# Fitting a helical minibinder to Myxobolidae calmodulin

The surface we are looking at belongs to calmodulin, the calcium-sensing protein, here from Myxobolidae. It combines a hydrophobic pocket rich in phenylalanine, a more polar patch near the N-terminus, and a loop bordered by acidic residues. A 73-residue minibinder covers these regions with its first, second and third helices, respectively.

Target sequence: MSGELKEAFNHNDHNGNGRITFTELDSALRCLGKMHTATELKDLVKDMGKSETDLFNMDDFRSLCDNIRRDIFNSKNVVLDAFKTFDKNEDGFVSVAEIRHILTTMGEKLSDEEAKDFIKDADPEGNGRIQYAQFCNSLTESVH

Starting binder: MKLTRKELEALFFIALLFISRFRKEDPELYEEAKELASTIFEALEEGKPLSSEAYRQFRRQQRKYKKIIKRRQ

Predicted starting complex, target first:
């Protein structure tokens, strides 16, 4: 955690002087996977006696990390709720077709083969569907 | 960027796939994938459009993935 925390802070310390802006702070927290809103962060900063116009050092960042409880790895029910809207049949699966469509039509478009390879870890049998609860469990990854 | 809610939900899952893919391969891309996922989640939760910065991060993740696949060949 401390190594990861230091990396996230330094990645966003664009001036390299150990003091980051509120915007850089927000990005650094998100680099750790924190699932907060800008409003929640504003309130937390106010609670520590600072404002959005202040600069933040590593100690400030560490304190905020301790006070933001939700992240991608421990807010499983929130993440699962988002995927339930995809699960039309309420069977615990998300269709690969929509994911593949986005990957091949938006941004730096992947080829069909590239998209297939990318999705393989989540759909190793090529069934065209992803068991999203199992995938979300893998994100909380323990050494097995 | 104007995306439907369904498209944002798909993009959120794609960001989670990038997290899984880059976790052991590239520390910087792993951090950027987590930031992307967090930003998309905020947009979903608040009903906001995806920022230009987040969309550029999505494109960057795609480009880096393409390079990794080429290297394997």
């Amino acid at each position: 955690m401390s190594g990861e925390l230091k990396e996230a802070f330094n990645h966003n310390d664009h001036n390299g002087n150990g003091r980051i802006t509120f915007t850089e702070l927000d990005s650094a927290l998100r680099c750790l996977g924190k699932m907060h809103t800008a409003t929640e962060l504003k309130d937390l900063v106010k609670d520590m006696g600072k404002s959005e116009t202040d600069l933040f050092n590593m100690d400030d960042f560490r304190s905020l990390c301790d006070n933001i409880r939700r992240d991608i790895f421990n807010s499983k029910n929130v993440v699962l709720d988002a995927f339930k809207t995809f699960d039309k049949n309420e069977d615990g699966f998300v269709s690969v077709a929509e994911i593949r469509h986005i990957l091949t039509t938006m941004g730096e478009k992947l080829s069909d083969e590239e998209a297939k390879d990318f999705i393989k870890d989540a759909d190793p049998e090529g069934n065209g569907r992803i068991q999203y609860a199992q995938f979300c469990n893998s994100l909380t990854e323990s050494v097995h | 960027m104007k995306l439907t809610r369904k498209e944002l939900e798909a993009l959120f899952f794609i960001a989670l796939l990038f997290i899984s893919r880059f976790r052991k391969e590239d520390p910087e891309l792993y951090e950027e994938a987590k930031e992307l996922a967090s930003t998309i989640f905020e947009a979903l939760e608040e009903g906001k459009p995806l920022s230009s910065e987040a969309y550029r991060q999505f494109r960057r993740q795609q480009r880096k993935y393409k390079k990794i696949i080429k290297r394997r060949q």

Every structure and binding outcome here is a computed prediction, and none comes from an experiment. Each trial alters the running best and is compared with it.

## Trial 1: E45→K

We begin in the binder's second helix with E45→K, which is predicted to bind far more weakly. The glutamate forms a salt bridge with target R70, whereas the lysine variant has no reliable modelled placement. Facing arginine with another positive charge probably explains the loss. We keep the starting design.

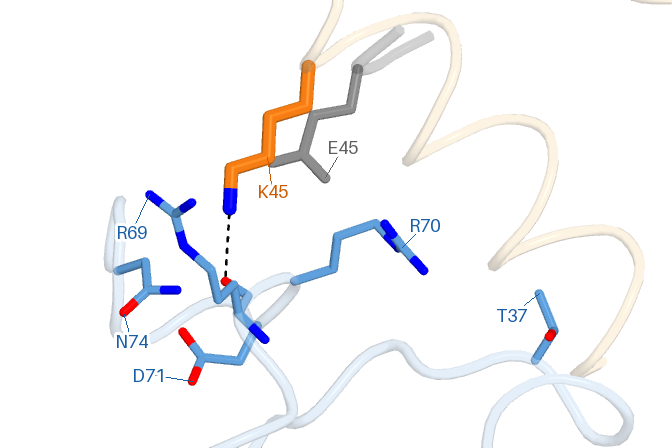
E45→K near target R69, R70 and D71, with the old side chain in gray, the new one in orange and target residues in blue. These views use one predicted model apiece and draw its polar contacts as dashes; only those that persist from model to model count as bonds in the text.

## Trial 2: E35→N

In the same helix, E35→N gives a better predicted binder. Both residues hydrogen-bond to target S27, share a backbone hydrogen bond with R30, and rest against R30 and C31. Asparagine adds a hydrogen bond to the S27 backbone, suggesting that a short amide, able to donate as well as accept, suits this spot. This becomes the running best.

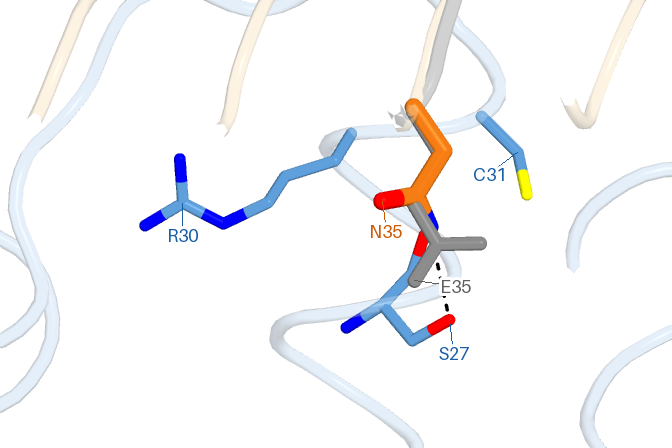
E35→N beside target S27, R30 and C31.

## Trial 3: E42→M

Farther along, E42→M is computed to be unfavorable. The glutamate pairs with target R30 and hydrogen-bonds to the A38 backbone. Methionine gives up both and lies against target M35, H36 and T37, while binder S38 loses its backbone bond to R30. A long nonpolar side chain may disturb this polar edge, and the change is dropped.

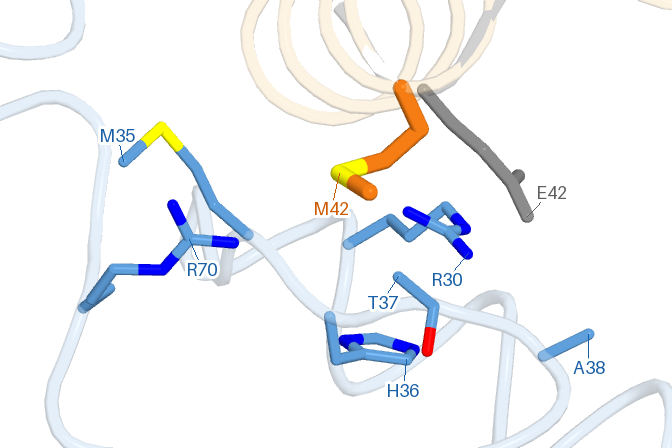
E42→M among target R30, M35, H36 and T37.

## Trial 4: F13→I, I19→V and E31→F

Together, F13→I, I19→V and E31→F leave predicted binding about the same. In the first helix, isoleucine 13 keeps target F83 and I99 but no longer reaches I130 or F135, while valine 19 still meets target I72 and F73. In the second helix, phenylalanine 31 removes a like-charge pairing with target E7 and spreads onto E4 and H11. Gains and losses may cancel, and none of the changes is kept.

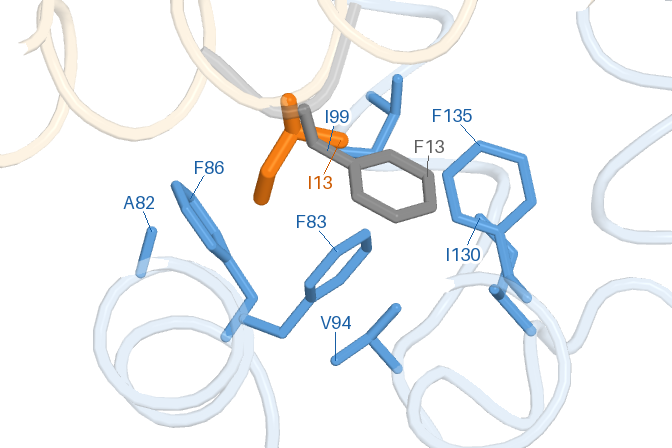
F13→I in the pocket around target F83, I99, I130 and F135.

## Trial 5: F58→L

In the third helix, F58→L makes little predicted difference. The ring leans on target M106, while the smaller leucine finds no lasting partner. That contact appears dispensable, though the running best retains F58.

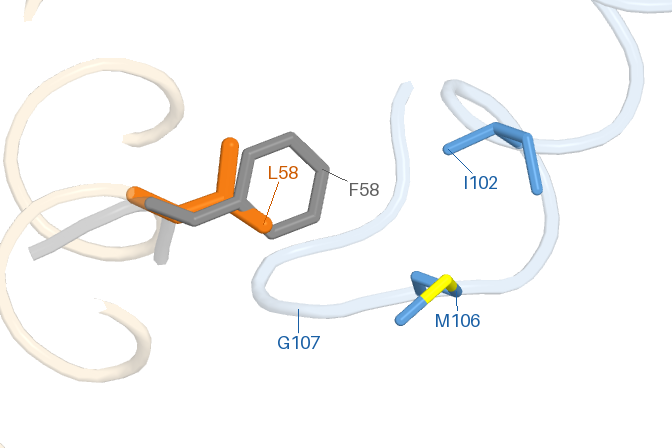
F58→L near target I102, M106 and G107.

## Trial 6: P27→R

P27→R, early in the second helix, is computed to be neutral. Proline has no persistent contact with the target, and arginine reaches out to form a salt bridge with target E7. Water may compete for such a peripheral pairing, leaving little net benefit. Proline stays.

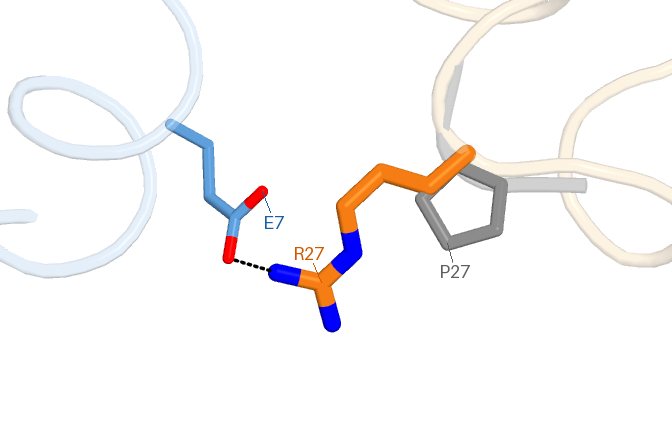
P27→R beside target E7.

## Trial 7: R21→Q

With R21→Q in the first helix, predicted binding holds steady. Arginine forms salt bridges with target D117 and D121. Glutamine exchanges these for a hydrogen bond to the target's F118 backbone and still packs against that residue. Either polar arrangement seems adequate, and the running best is unchanged.

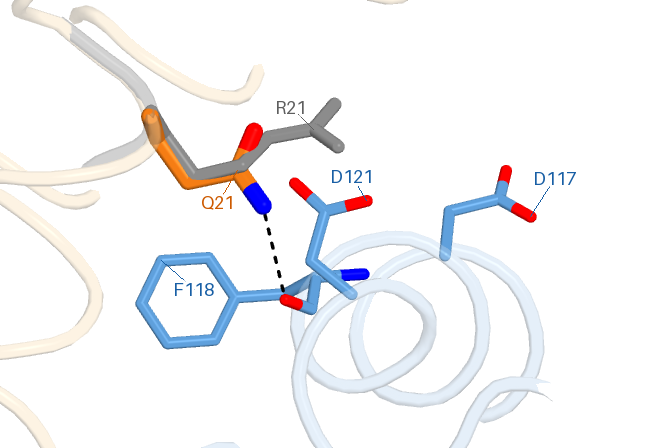
R21→Q near target D117, F118 and D121.

## Trial 8: F13→I, F18→Q and S38→Q

Combining F13→I, F18→Q and S38→Q brings a large predicted loss. Isoleucine 13 again falls short of the deeper pocket, and glutamine 18 replaces an aromatic partner of target F118 with a polar one. Glutamine 38 abandons serine's hydrogen bonds to target R30 and K34 for the backbone of R70 and I72.

Since F13→I was tolerated in trial 4, suspicion falls on the glutamines, although we cannot separate their effects. The set is discarded.

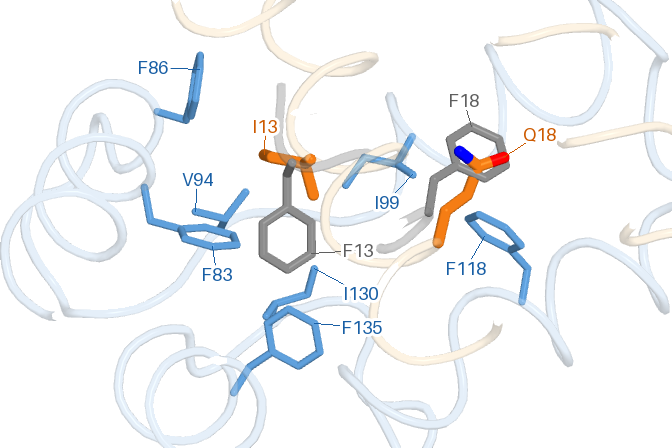
F13→I and F18→Q among target F83, I99, F118 and F135.

## Trial 9: K66→R

Back in the third helix, K66→R yields neither a predicted gain nor a loss. Lysine hydrogen-bonds to the target's K109 backbone and packs against L110 and E114. Arginine loses the L110 contact but adds a bond to the E108 backbone and a salt bridge with E114. Both long, basic side chains seem to suit this acidic border, and we keep lysine.

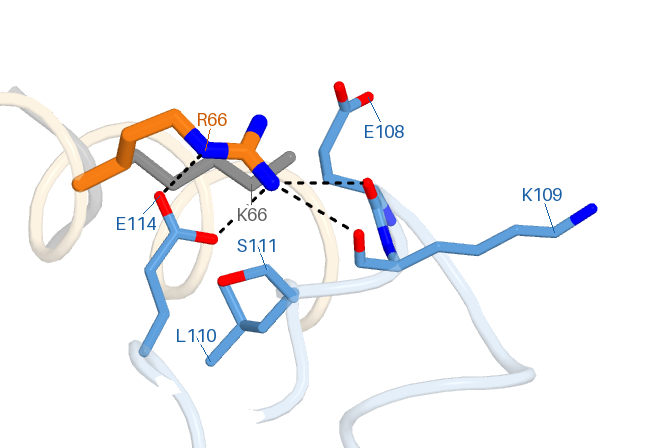
K66→R alongside target E108, K109, L110 and E114.

## Trial 10: E42→A

The E42→A variant is predicted to bind about as tightly as the running best. Alanine gives up the salt bridge to target R30 and only grazes R30, H36 and T37, while binder E46 picks up a hydrogen bond to the target's A38 backbone. The bridge therefore looks optional, and methionine's trouble in trial 3 more likely came from what it added. E42 stays.

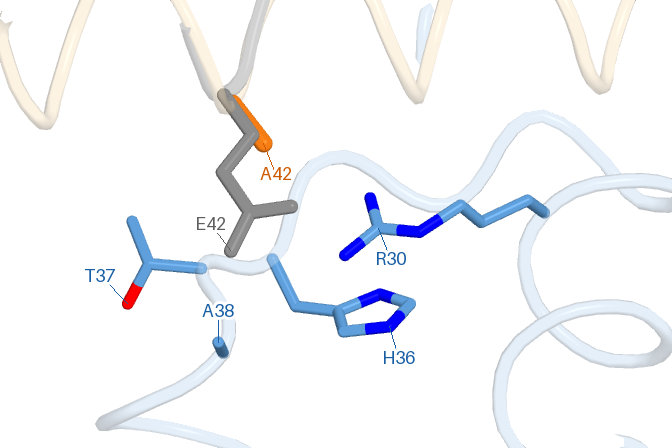
E42→A near target R30, H36, T37 and A38.

## Trial 11: R5→N

At the start of the first helix, R5→N leaves the binding prediction essentially unchanged. Arginine rests against target T85, which the shorter asparagine scarcely reaches. This edge contact seems to contribute little, and the change is not adopted.

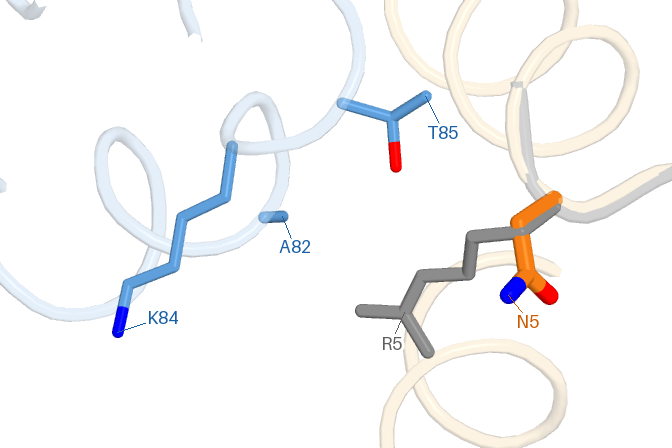
R5→N near target A82, K84 and T85.

## Trial 12: S20→T

S20→T, later in that helix, also has no clear effect on predicted binding. Serine and threonine both sit against target F135. There appears to be room for the extra methyl group but no reward for it, so serine remains.

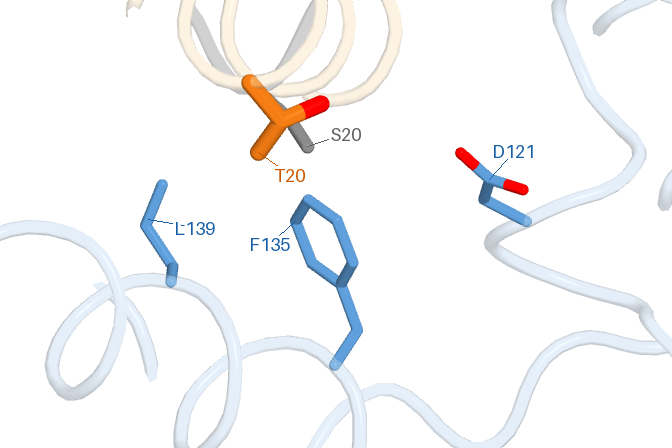
S20→T beside target D121, F135 and L139.

## Trial 13: E7→K, E9→A and Y55→F

The combination of E7→K, E9→A and Y55→F is computed to be neutral. Binder position 7 only brushes target I102 with either charge. Alanine 9 keeps contact with target F86 but loses glutamate's hydrogen bonds to T85 and F86. In the third helix, phenylalanine 55 lacks the hydroxyl that bonds to the target's G107 backbone and packs against M106 and G107 instead. These hydrogen bonds seem expendable as a group. Nothing is carried forward.

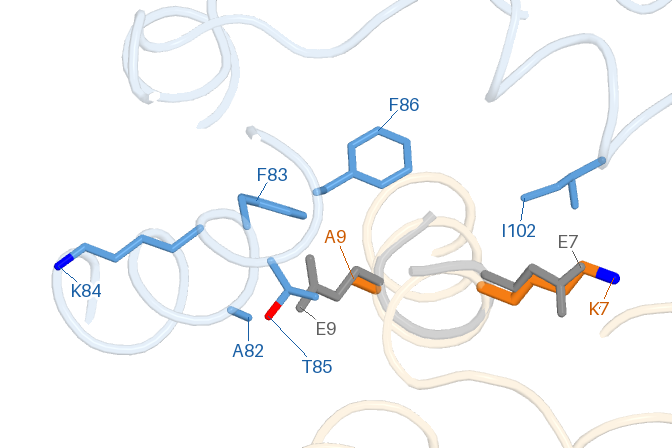
E9→A and E7→K near target T85, F86 and I102.

## Trial 14: F13→A

F13→A gives a predicted binder comparable to the running best. Phenylalanine reaches deep among target V94, I99, A122, I130, Y132 and F135, whereas alanine touches only A82, F83 and F86. Binder F12 and L16 gain contacts with target M35 and V79, respectively, but the contacts do not really explain why losing so much packing is tolerated. We retain F13.

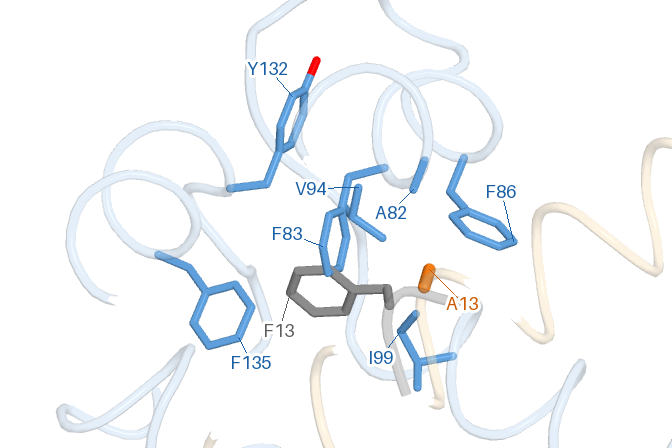
F13→A in the pocket around target F83, F86, I99 and F135.

## Trial 15: L16→K, F18→Y and N35→D

With L16→K, F18→Y and N35→D, the design is a much poorer predicted binder. Beforehand, binder L16 packs against target L139, F18 against target F118, and N35 hydrogen-bonds to target S27. Afterward, the modelled complex is too uncertain for us to read contacts.

A charge on the hydrophobic face could be costly, as could losing asparagine's donor group or adding a hydroxyl near target F118. We cannot single out a cause, and all are dropped.

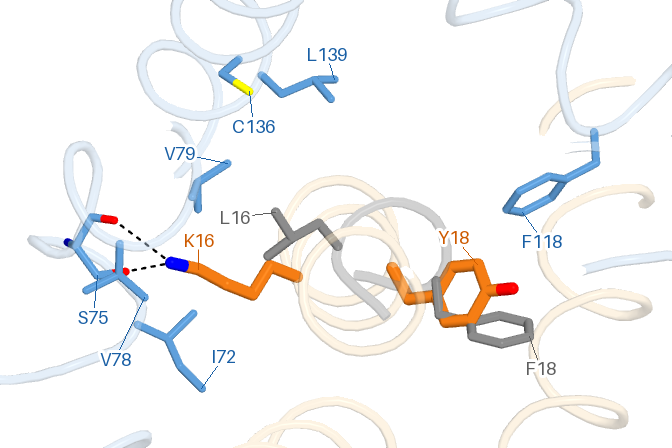
L16→K and F18→Y near target V79, F118 and L139.

## Trial 16: F12→Y, E31→D and E32→D

F12→Y, E31→D and E32→D together are predicted to weaken binding. Tyrosine 12 keeps target F83 but loses V79 and A82. Aspartate 31 remains near the like charge of target E7 and loses glutamate's bond to the A8 backbone. Aspartate 32 turns a glancing contact with target H11 into a hydrogen bond. Reduced packing, or aspartate's poorer fit in helices, may outweigh that bond. The running best stands.

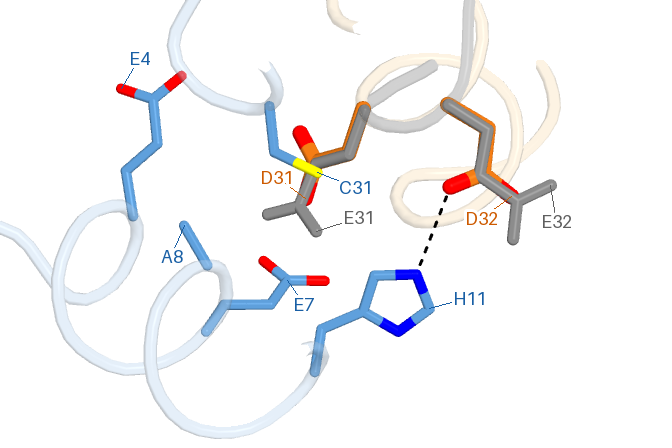
E31→D and E32→D facing target E7, A8, H11 and C31.

## Trial 17: Y65→F

For Y65→F in the third helix, computed binding is about level. Removing the hydroxyl eliminates hydrogen bonds to target D117 and the F118 backbone, but the ring keeps L110 and F118 and also meets E114. Ring packing appears sufficient here. Tyrosine is retained.

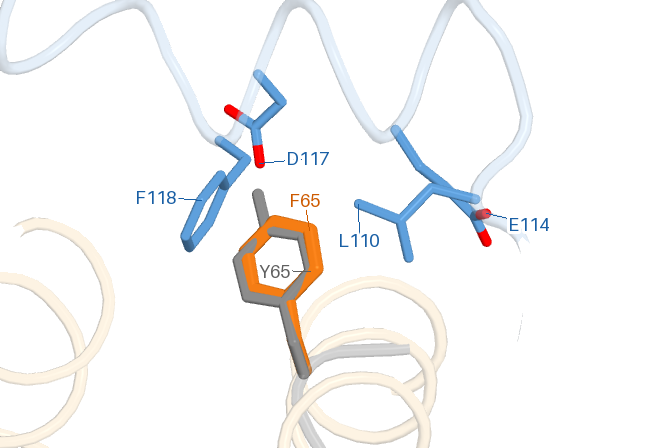
Y65→F among target L110, E114, D117 and F118.

## Trial 18: K6→R, A10→I and R21→Q

In the first helix, K6→R, A10→I and R21→Q produce a predicted gain. Arginine 6 preserves lysine's salt bridge with target E98 and hydrogen-bonds to the F86 backbone. Where alanine 10 touched target F86, isoleucine packs against E98, I99 and I102. Glutamine 21 again trades its salt bridges for a bond to the target's F118 backbone.

R21→Q alone was neutral, which points toward positions 6 and 10. Fuller hydrophobic packing by isoleucine is a plausible reason, but no trial isolates it. All three changes enter the running best.

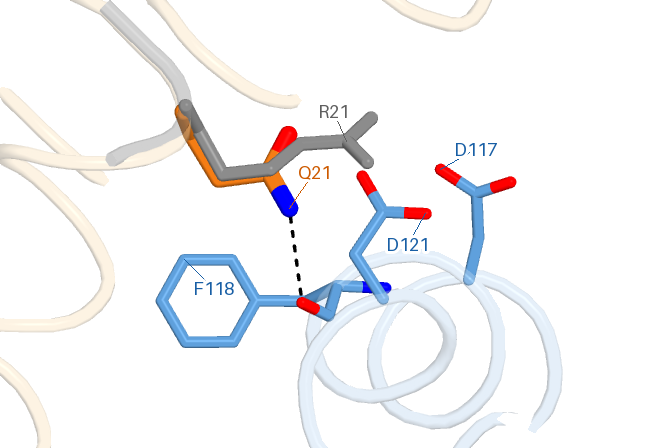
R21→Q beside target D117, F118 and D121.

## The resulting design

The best design overall carries K6→R, A10→I, R21→Q and E35→N. It is predicted to bind more tightly than the starting design, and its interface is modelled with confidence.

Final binder: MKLTRRELEILFFIALLFISQFRKEDPELYEEAKNLASTIFEALEEGKPLSSEAYRQFRRQQRKYKKIIKRRQ

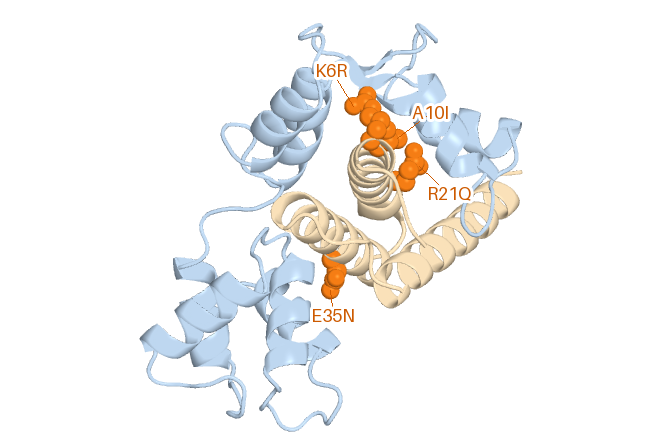
The whole final complex, with the target in pale blue, the binder in pale orange and side chains that differ from the start as orange spheres.

## What this target wants from a binder

The predictions favor a hydrophobic first helix, with binder I10, F12, F13, I14, L16, L17 and F18 covering target F83, I99, I102, F118, F135 and L139. Position 13 can shrink despite its extensive packing. At the margins, the best design uses arginine 6 against target E98 and glutamine 21 against F118, where arginine also serves.

On the second helix, the clearest preferences are asparagine at 35, beside target S27, and glutamate at 45, opposite target R70. Serine at 38 is worth preserving for its modelled hydrogen bonds, while position 42 accepts glutamate or alanine. The third helix is more forgiving, taking either aromatic residue tried at 65 and either basic residue at 66.

The predictions argue against lysine at 45 and methionine at 42. They also advise caution with more polar side chains at 12, 16 and 18, glutamine at 38, and aspartate at 31, 32 or 35, although these were tried only in combinations. Extra salt bridges at the edge bring no computed benefit by themselves.